Designing a small helical binder for a polyketide cyclase

The target is a polyketide cyclase from Bacteroidota, or possibly one domain of it. The binding site is mostly helical, combining a largely hydrophobic helix near the N terminus, a later helix of mixed hydrophobic and charged character, and a serine-rich loop.

Target sequence: MKTIKSIVLAVLLLTGVSVSTNAQNMDAKMIHSKEINKSADEVWRVLRKMDDIDKYSSSIAKVDWEGNKGIGGIRVCWTPDGKGYFKERIVGFDDANRSYTYSLLEGAPVKGMINTFKVVDIGYNKSKIVWWTNYEEFVKNPNMTKDQFHGFMKMNVTEMADKVASAAKASK

The binder is a 64-residue miniprotein with three helices.

Starting sequence: MISEADLMFLIQKEVSEEITGKEIEDGDVLRVFLKIMANPELREKFFKRFKELKKEVYEELKKL

Modelled complex:
Amino acid sequence: MKTIKSIVLAVLLLTGVSVSTNAQNMDAKMIHSKEINKSADEVWRVLRKMDDIDKYSSSIAKVDWEGNKGIGGIRVCWTPDGKGYFKERIVGFDDANRSYTYSLLEGAPVKGMINTFKVVDIGYNKSKIVWWTNYEEFVKNPNMTKDQFHGFMKMNVTEMADKVASAAKASK
Amino acid sequence: MISEADLMFLIQKEVSEEITGKEIEDGDVLRVFLKIMANPELREKFFKRFKELKKEVYEELKKL
Repeated sequence: MKTIKSIVLAVLLLTGVSVSTNAQNMDAKMIHSKEINKSADEVWRVLRKMDDIDKYSSSIAKVDWEGNKGIGGIRVCWTPDGKGYFKERIVGFDDANRSYTYSLLEGAPVKGMINTFKVVDIGYNKSKIVWWTNYEEFVKNPNMTKDQFHGFMKMNVTEMADKVASAAKASK
Repeated sequence: MISEADLMFLIQKEVSEEITGKEIEDGDVLRVFLKIMANPELREKFFKRFKELKKEVYEELKKL
């Protein structure tokens, strides 16, 4: 009873203050953002180091690369138990606009998944890290329902944004 | 309106809090979830409870 009321209340509060913040990602299947009391350049200097993704996610213990460490290359993210991985081709990298885009080749039950990180300057030495995804199809599988997958994606990006923010504070 | 991913996150966070008996910050949910999934007994409890809570939450949302 208390548990259900807490979730329903959270839904009502989020609905009542829902405000569109970026028109270019309004159609995303999932979006996450976090405001950071650091400039966009300071946050981007952390986020642009794509090799460091294992430092910002409990799901990733090790990063390997196939090919170029950049556009066209494949970032291979290994899970802590060594049994799972995510293969991600880097398909866009834009230092001027502080974004990179990657497509998921293997490792999750989806087809056509394309993900973008961006750091948005919001003035006053503040910024916003934004992550969004689009995918064409969730593939039914014995390990995870679509709902569990959506929650899992949100868990990952929530942690990652927090840890990138923390690393930006420590880096000068 | 809350997104589907946001709703699933809130439900998964609540189930993790029920299982561990602790309040969990949003940025810690993944870490706790992975510990639950690494334990077969807790993983089974999580899956069962997630299904139940999701159903209950949607039933309450229909009343709005």

All structures and outcomes here are computed rather than measured, with each effect judged by comparing predicted interfaces. Each candidate is made from the parent, meaning the best design so far. Mutations are always in the binder, and target residues are labelled as such.

The first candidate changes I to Y at position 11 and E to F at position 14, both in helix 1. I11 grazes target I7, while E14 lies against target T3 and I7 and hydrogen bonds to the threonine. This binder is predicted to stick to the target far worse than the parent. It cannot be placed reliably, so its contacts are unknown. Two new aromatic rings may be too much bulk beside the target's N-terminal helix.

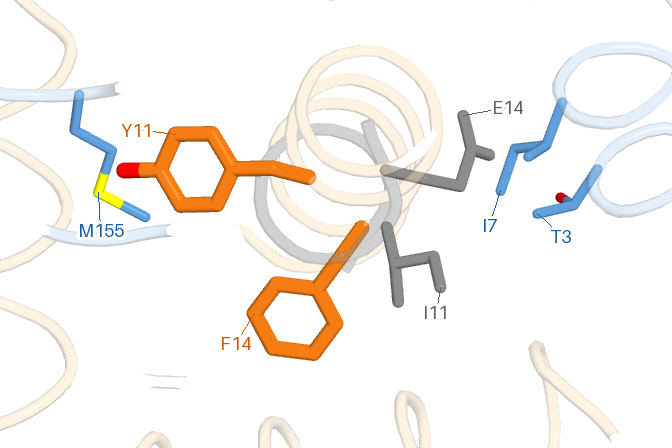
I to Y at position 11 and E to F at position 14 are laid onto the parent's pose, with old side chains gray, new ones orange, and target T3, I7 and M155 blue. These views use one predicted model apiece and draw its polar contacts as dashes; the discussion ignores those that don't recur across predictions.

Next come A to T at position 5, in helix 1, and K to W at position 54, in helix 3. A5 nestles against target M30 and H150, and K54 forms a salt bridge with target D147. In the prediction, the candidate underperforms the parent by a wide margin. No trustworthy arrangement of the complex emerges. Tryptophan cannot make the salt bridge, and branched threonine suits a helix less well than alanine, so either could be responsible.

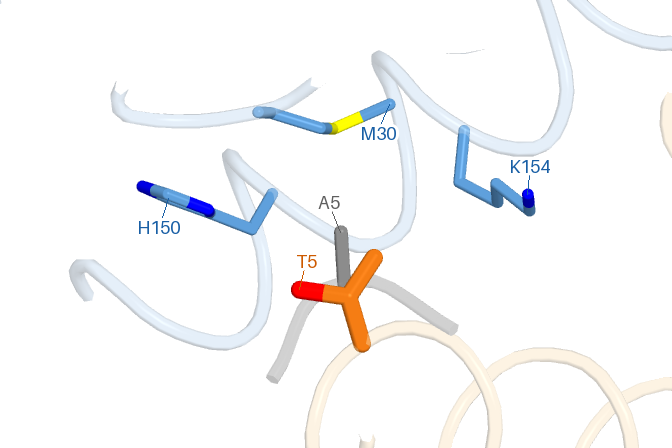
A to T at position 5 is shown with target M30, H150 and K154.

In helix 2, a candidate pairs G to S at position 27 with R to K at position 31. G27 only brushes target T158, E159 and D162, as R31 does target S58 and E159. Predicted affinity increases, and this design becomes the parent. S27 now rests against target D162, while K31 keeps a faint contact with target S58. Serine may fill a small gap or steady the helix better than glycine, though the two mutations cannot be separated.

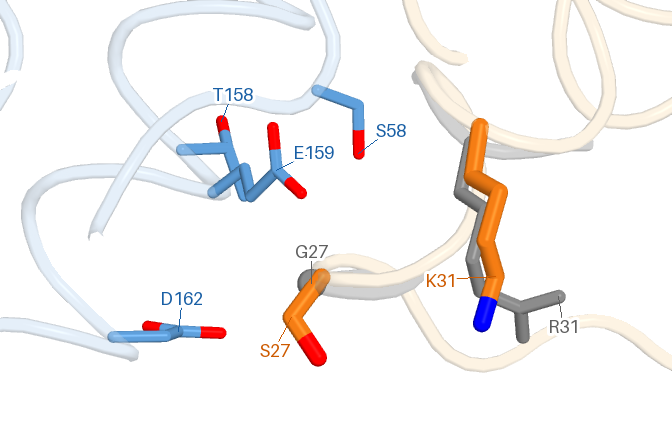
G to S at position 27 and R to K at position 31 appear with target S58, T158, E159 and D162.

The same sites then take S to H at position 27 and K to L at position 31, replacing the serine against target D162 and the lysine near target S58. With these installed, the design is expected to prove a far inferior binder. H27 still meets target D162, and L31 settles against target S58, so the contacts do not explain the drop. Histidine may be too large, or leucine too oily, for this polar patch.

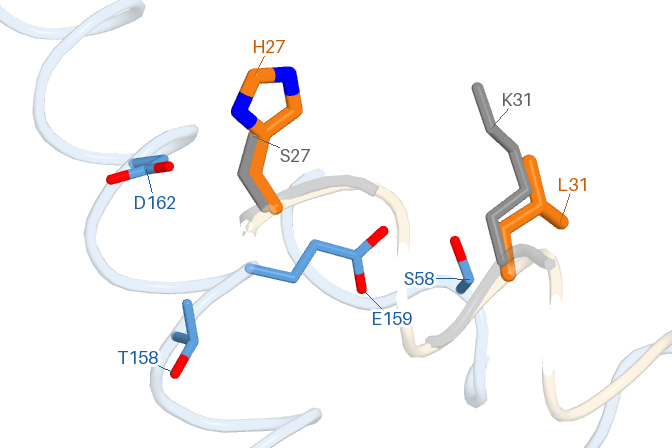
S to H at position 27 and K to L at position 31 appear with target S58, T158, E159 and D162.

Another candidate has E to S at position 14 and T to V at position 20, in helix 1. E14 touches target T3 and I7, whereas T20 has no lasting contact. Set against the parent, the predicted result is equivalent, and the parent stays. S14 keeps target I7 but gives up target T3 and its hydrogen bond, and V20 remains unengaged. That hydrogen bond therefore seems dispensable.

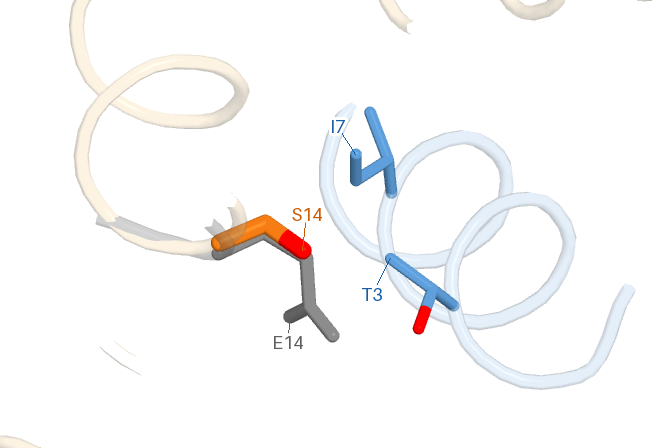
E to S at position 14 is shown beside target T3 and I7.

Toward the ends of the chain, M to F at position 1 accompanies L to R at position 61. M1 shares a backbone hydrogen bond with target T15, and L61 leans on target V8 and V11. Computationally, this candidate binds comparably to the parent, and it is not kept. F1 just skims target L14 and V17, R61 finds no steady partner, and a few contacts shift elsewhere. These outlying positions probably contribute little.

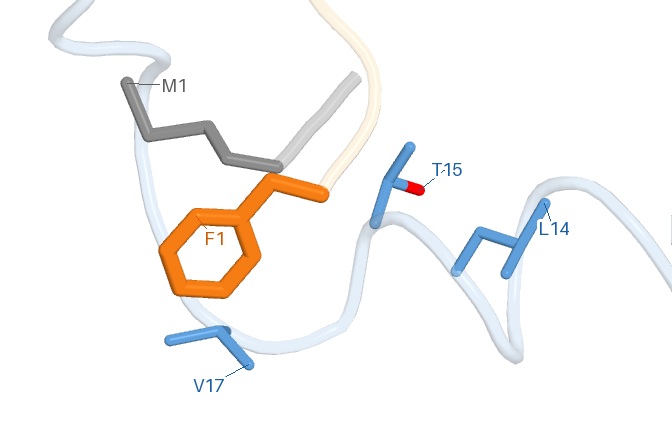
M to F at position 1 is drawn with target L14, T15 and V17.

The next mutations are L to F at position 34, in helix 2, and L to F at position 64, the C terminus. The leucines touch target S58 and L12, respectively. The binder bearing both is predicted to hold the target less well than the parent. F34 reaches target S58, S59 and F152, and F64 stays on target L12. Touching more residues need not mean fitting better, and a rigid ring may sit awkwardly at either site.

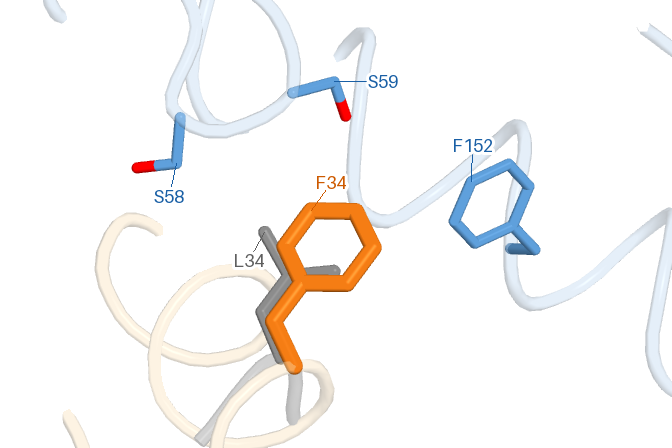
L to F at position 34 is shown with target S58, S59 and F152.

M to N at position 8 comes with V to N at position 57. M8, in helix 1, lies against target D147, and V57, in helix 3, against target I7. In modelled binding, the pair falls far short of the parent. The binder's placement is too uncertain to read contacts from. Asparagine is polar and a poor helix former, so it could disturb hydrophobic packing or the fold at either position.

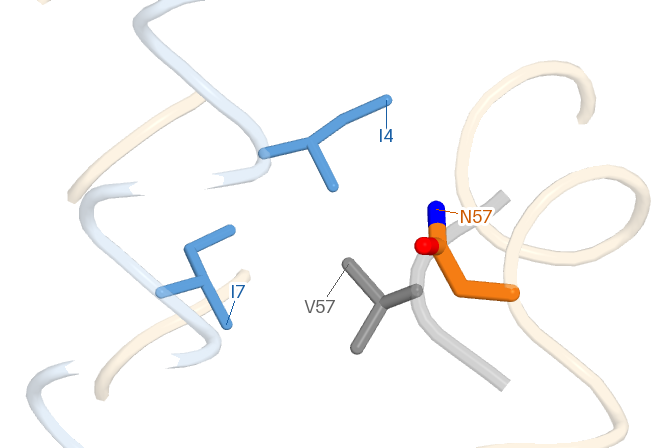
V to N at position 57 is laid onto the parent's pose beside target I4 and I7.

Now L to A at position 10 joins L to F at position 30. L10 lightly touches the target's N-terminal helix, while L30 sits among target S58, F152, M155 and N156. Predicted affinity is maintained, and the parent is unchanged. A10 grazes target I7 and V11, and F30 trades target S58 for S59 and E159 while keeping its other neighbours. Position 30 apparently has room for a larger hydrophobic side chain.

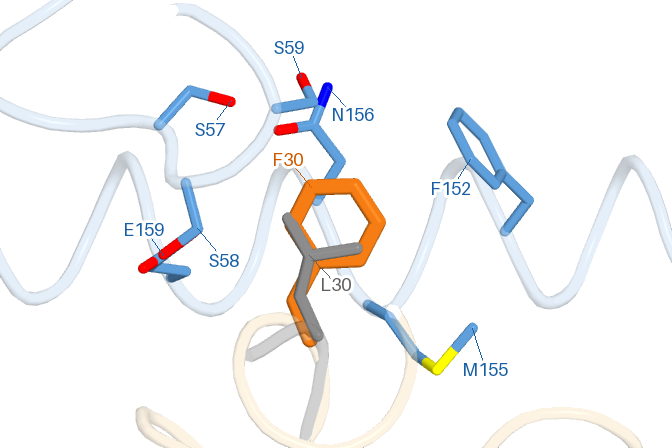
L to F at position 30 appears among target S58, S59, F152, M155, N156 and E159.

The following candidate carries E to K at position 14 and F to N at position 47. E14 contacts target T3 and I7, and F47, in helix 3, rests on target Q148. This is expected to be a superior binder, and it becomes the parent. K14 keeps both neighbours without the hydrogen bond, while N47 hydrogen bonds to target Q148. An amide may suit that glutamine better than a ring does, and lysine's long stem may suit the isoleucine, but neither mutation can be credited alone.

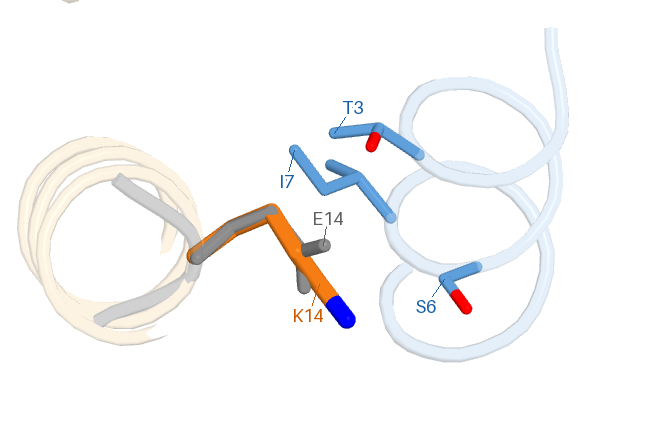
E to K at position 14 is shown with target T3, S6 and I7.

From this parent come K to R at position 14 and F to M at position 33. K14 lies along target T3 and I7, and F33, in helix 2, presses against target F152 and M155. The candidate is computed to bind worse than the parent. R14 retains the lysine's contacts, but M33 touches only target M155. Losing the contact between aromatic rings is a plausible cause, although arginine may contribute.

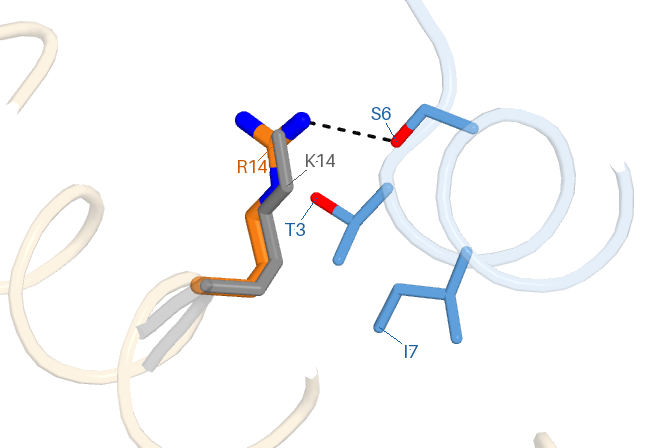
K to R at position 14 is shown with target T3, S6 and I7.

F to Y at position 9 and F to Y at position 33 each add a hydroxyl group. F9 lies against target K154 and M155, and F33 against target F152 and M155. Computationally, binding compares unfavorably with the parent's. Both tyrosines keep the same neighbours, so the contacts offer no explanation. Partly burying a hydroxyl without a hydrogen bond partner could be costly at either site.

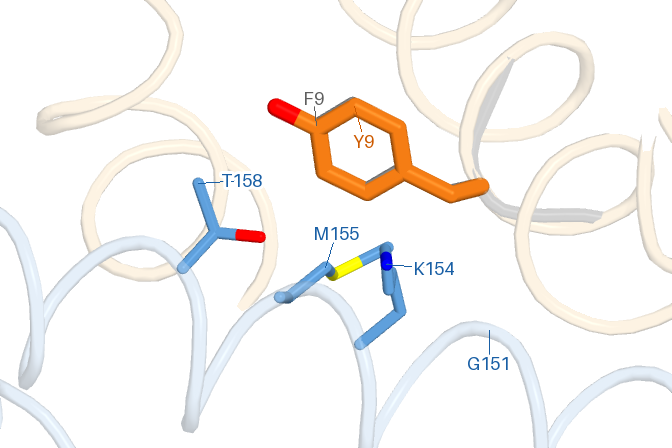
F to Y at position 9 appears with target G151, K154, M155 and T158, with the parent laid onto the new pose.

Next are E to I at position 18 and S to D at position 27. In the parent, E18 of helix 1 hydrogen bonds to target T3, and S27 touches target D162. This binder is predicted to stick less well than the parent. I18 loses the hydrogen bond and scarcely reaches target T3, while D27 puts a negative charge beside target D162. Repulsion, the missing bond or both could account for the result.

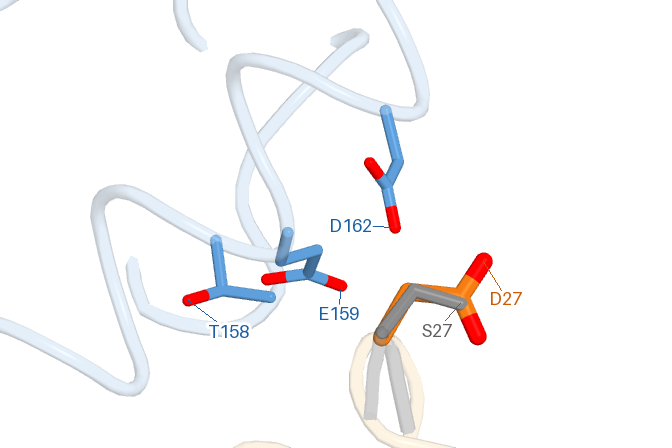
S to D at position 27 is drawn with target T158, E159 and D162.

Two neighbours in helix 2 change together, F to L at position 33 and L to S at position 34. F33 contacts target F152 and M155, and L34 contacts target S58. The candidate greatly underperforms the parent in predicted binding. L33 keeps only target M155, S34 has no stable contact, and the binder's L30 also lets go of target S58. Shrinking both side chains probably hollows out this hydrophobic face.

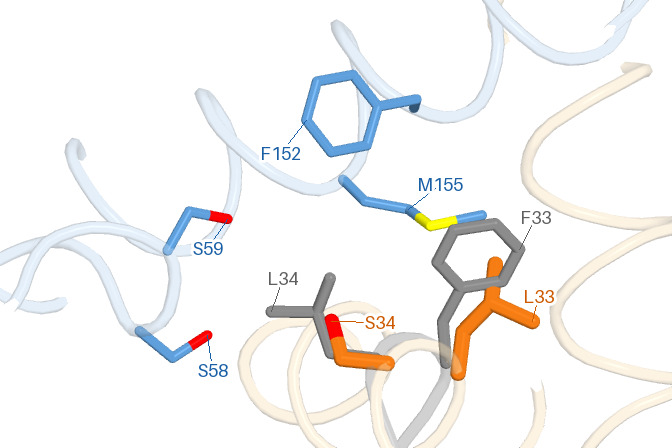
F to L at position 33 and L to S at position 34 appear with target S58, S59, F152 and M155.

L to F at position 30 returns, now with F to Q at position 50. L30 sits among target S58, F152, M155 and N156, and F50, in helix 3, touches target D147 and Q148. Modelled affinity holds about level, and the parent stays. F30 again reaches target S59 and E159, and Q50 keeps only target Q148. The binder's Q12 and N47 both lose their hydrogen bonds to that glutamine, suggesting that these are not essential or that new contacts compensate.

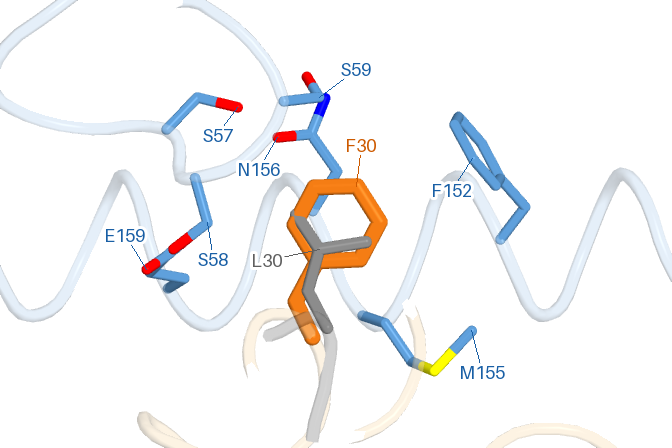
L to F at position 30 is shown with target S58, S59, F152, M155, N156 and E159.

In helix 1, A to Q at position 5 is paired with F to Y at position 9. A5 touches target M30 and H150, and F9 touches target K154 and M155. The design is expected to prove an inferior binder to the parent. Q5 adds contact with target K154 and a hydrogen bond to the backbone of target K29, while Y9 keeps the old contacts. These changes do not explain the loss, which may reflect crowding at position 5 or the hydroxyl at position 9.

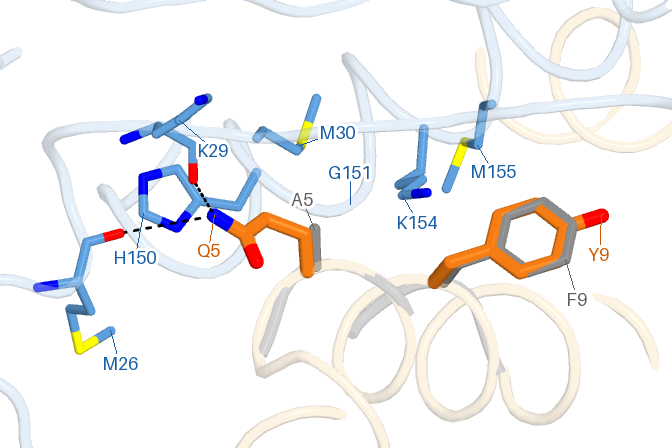
A to Q at position 5 and F to Y at position 9 appear with target K29, M30, H150, K154 and M155.

In helix 3, K to V at position 54 comes with E to D at position 60. K54 makes the salt bridge to target D147, and E60 lies against target I4. Relative to the parent, predicted binding is worse. V54 has no steady contact, whereas D60 still reaches target I4. The lost salt bridge is the likelier cause, consistent with the tryptophan candidate, though neither tests position 54 alone.

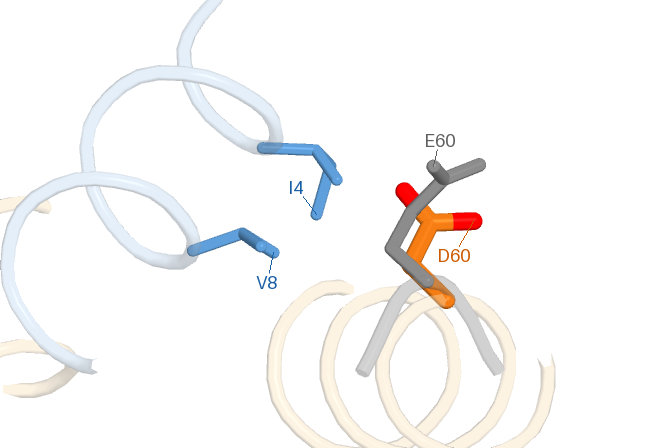
E to D at position 60 is shown beside target I4 and V8.

The best design overall carries G to S at position 27, R to K at position 31, E to K at position 14 and F to N at position 47. It is predicted to bind far better than the starting design, and its interface is modelled with confidence.

Final sequence: MISEADLMFLIQKKVSEEITGKEIEDSDVLKVFLKIMANPELREKFNKRFKELKKEVYEELKKL

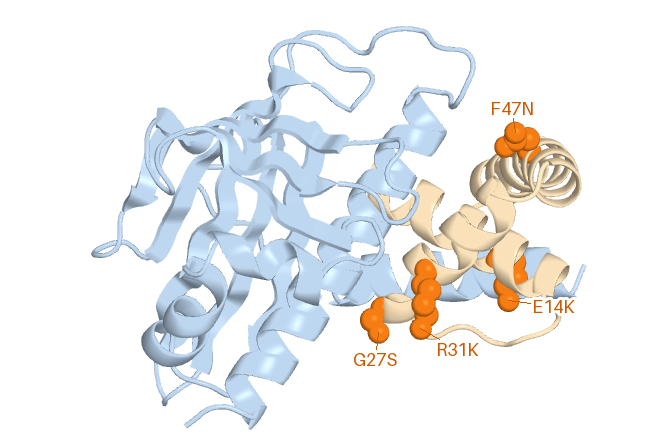
The whole final complex shows the target in pale blue and the binder in pale orange, with side chains that differ from the start as orange spheres.

Because mutations come in pairs, the lessons for single positions remain inferences. The predictions favor a hydrophobic centre around target F152 and M155, with phenylalanine at binder positions 9 and 33, leucine or phenylalanine at 30, and leucine at 34 beside target S58. Around it, they favor lysine at 54 opposite target D147, a small alanine at 5, and serine at 27 together with lysine at 31. Lysine at 14, along target T3 and I7, is favored in combination with asparagine at 47, facing target Q148. The best design also retains hydrophobic residues at 8, 11 and 57 and glutamate at 18, while positions 1, 10, 20, 50 and 61 appear more forgiving.

The predictions disfavor designs that put tyrosine at 9 or 33, remove the ring at 33, replace the leucine at 34 with serine or phenylalanine, or give up the positive charge at 54. They likewise argue against an acidic or bulky residue beside target D162, aromatic rings at both 11 and 14, and asparagines at both 8 and 57.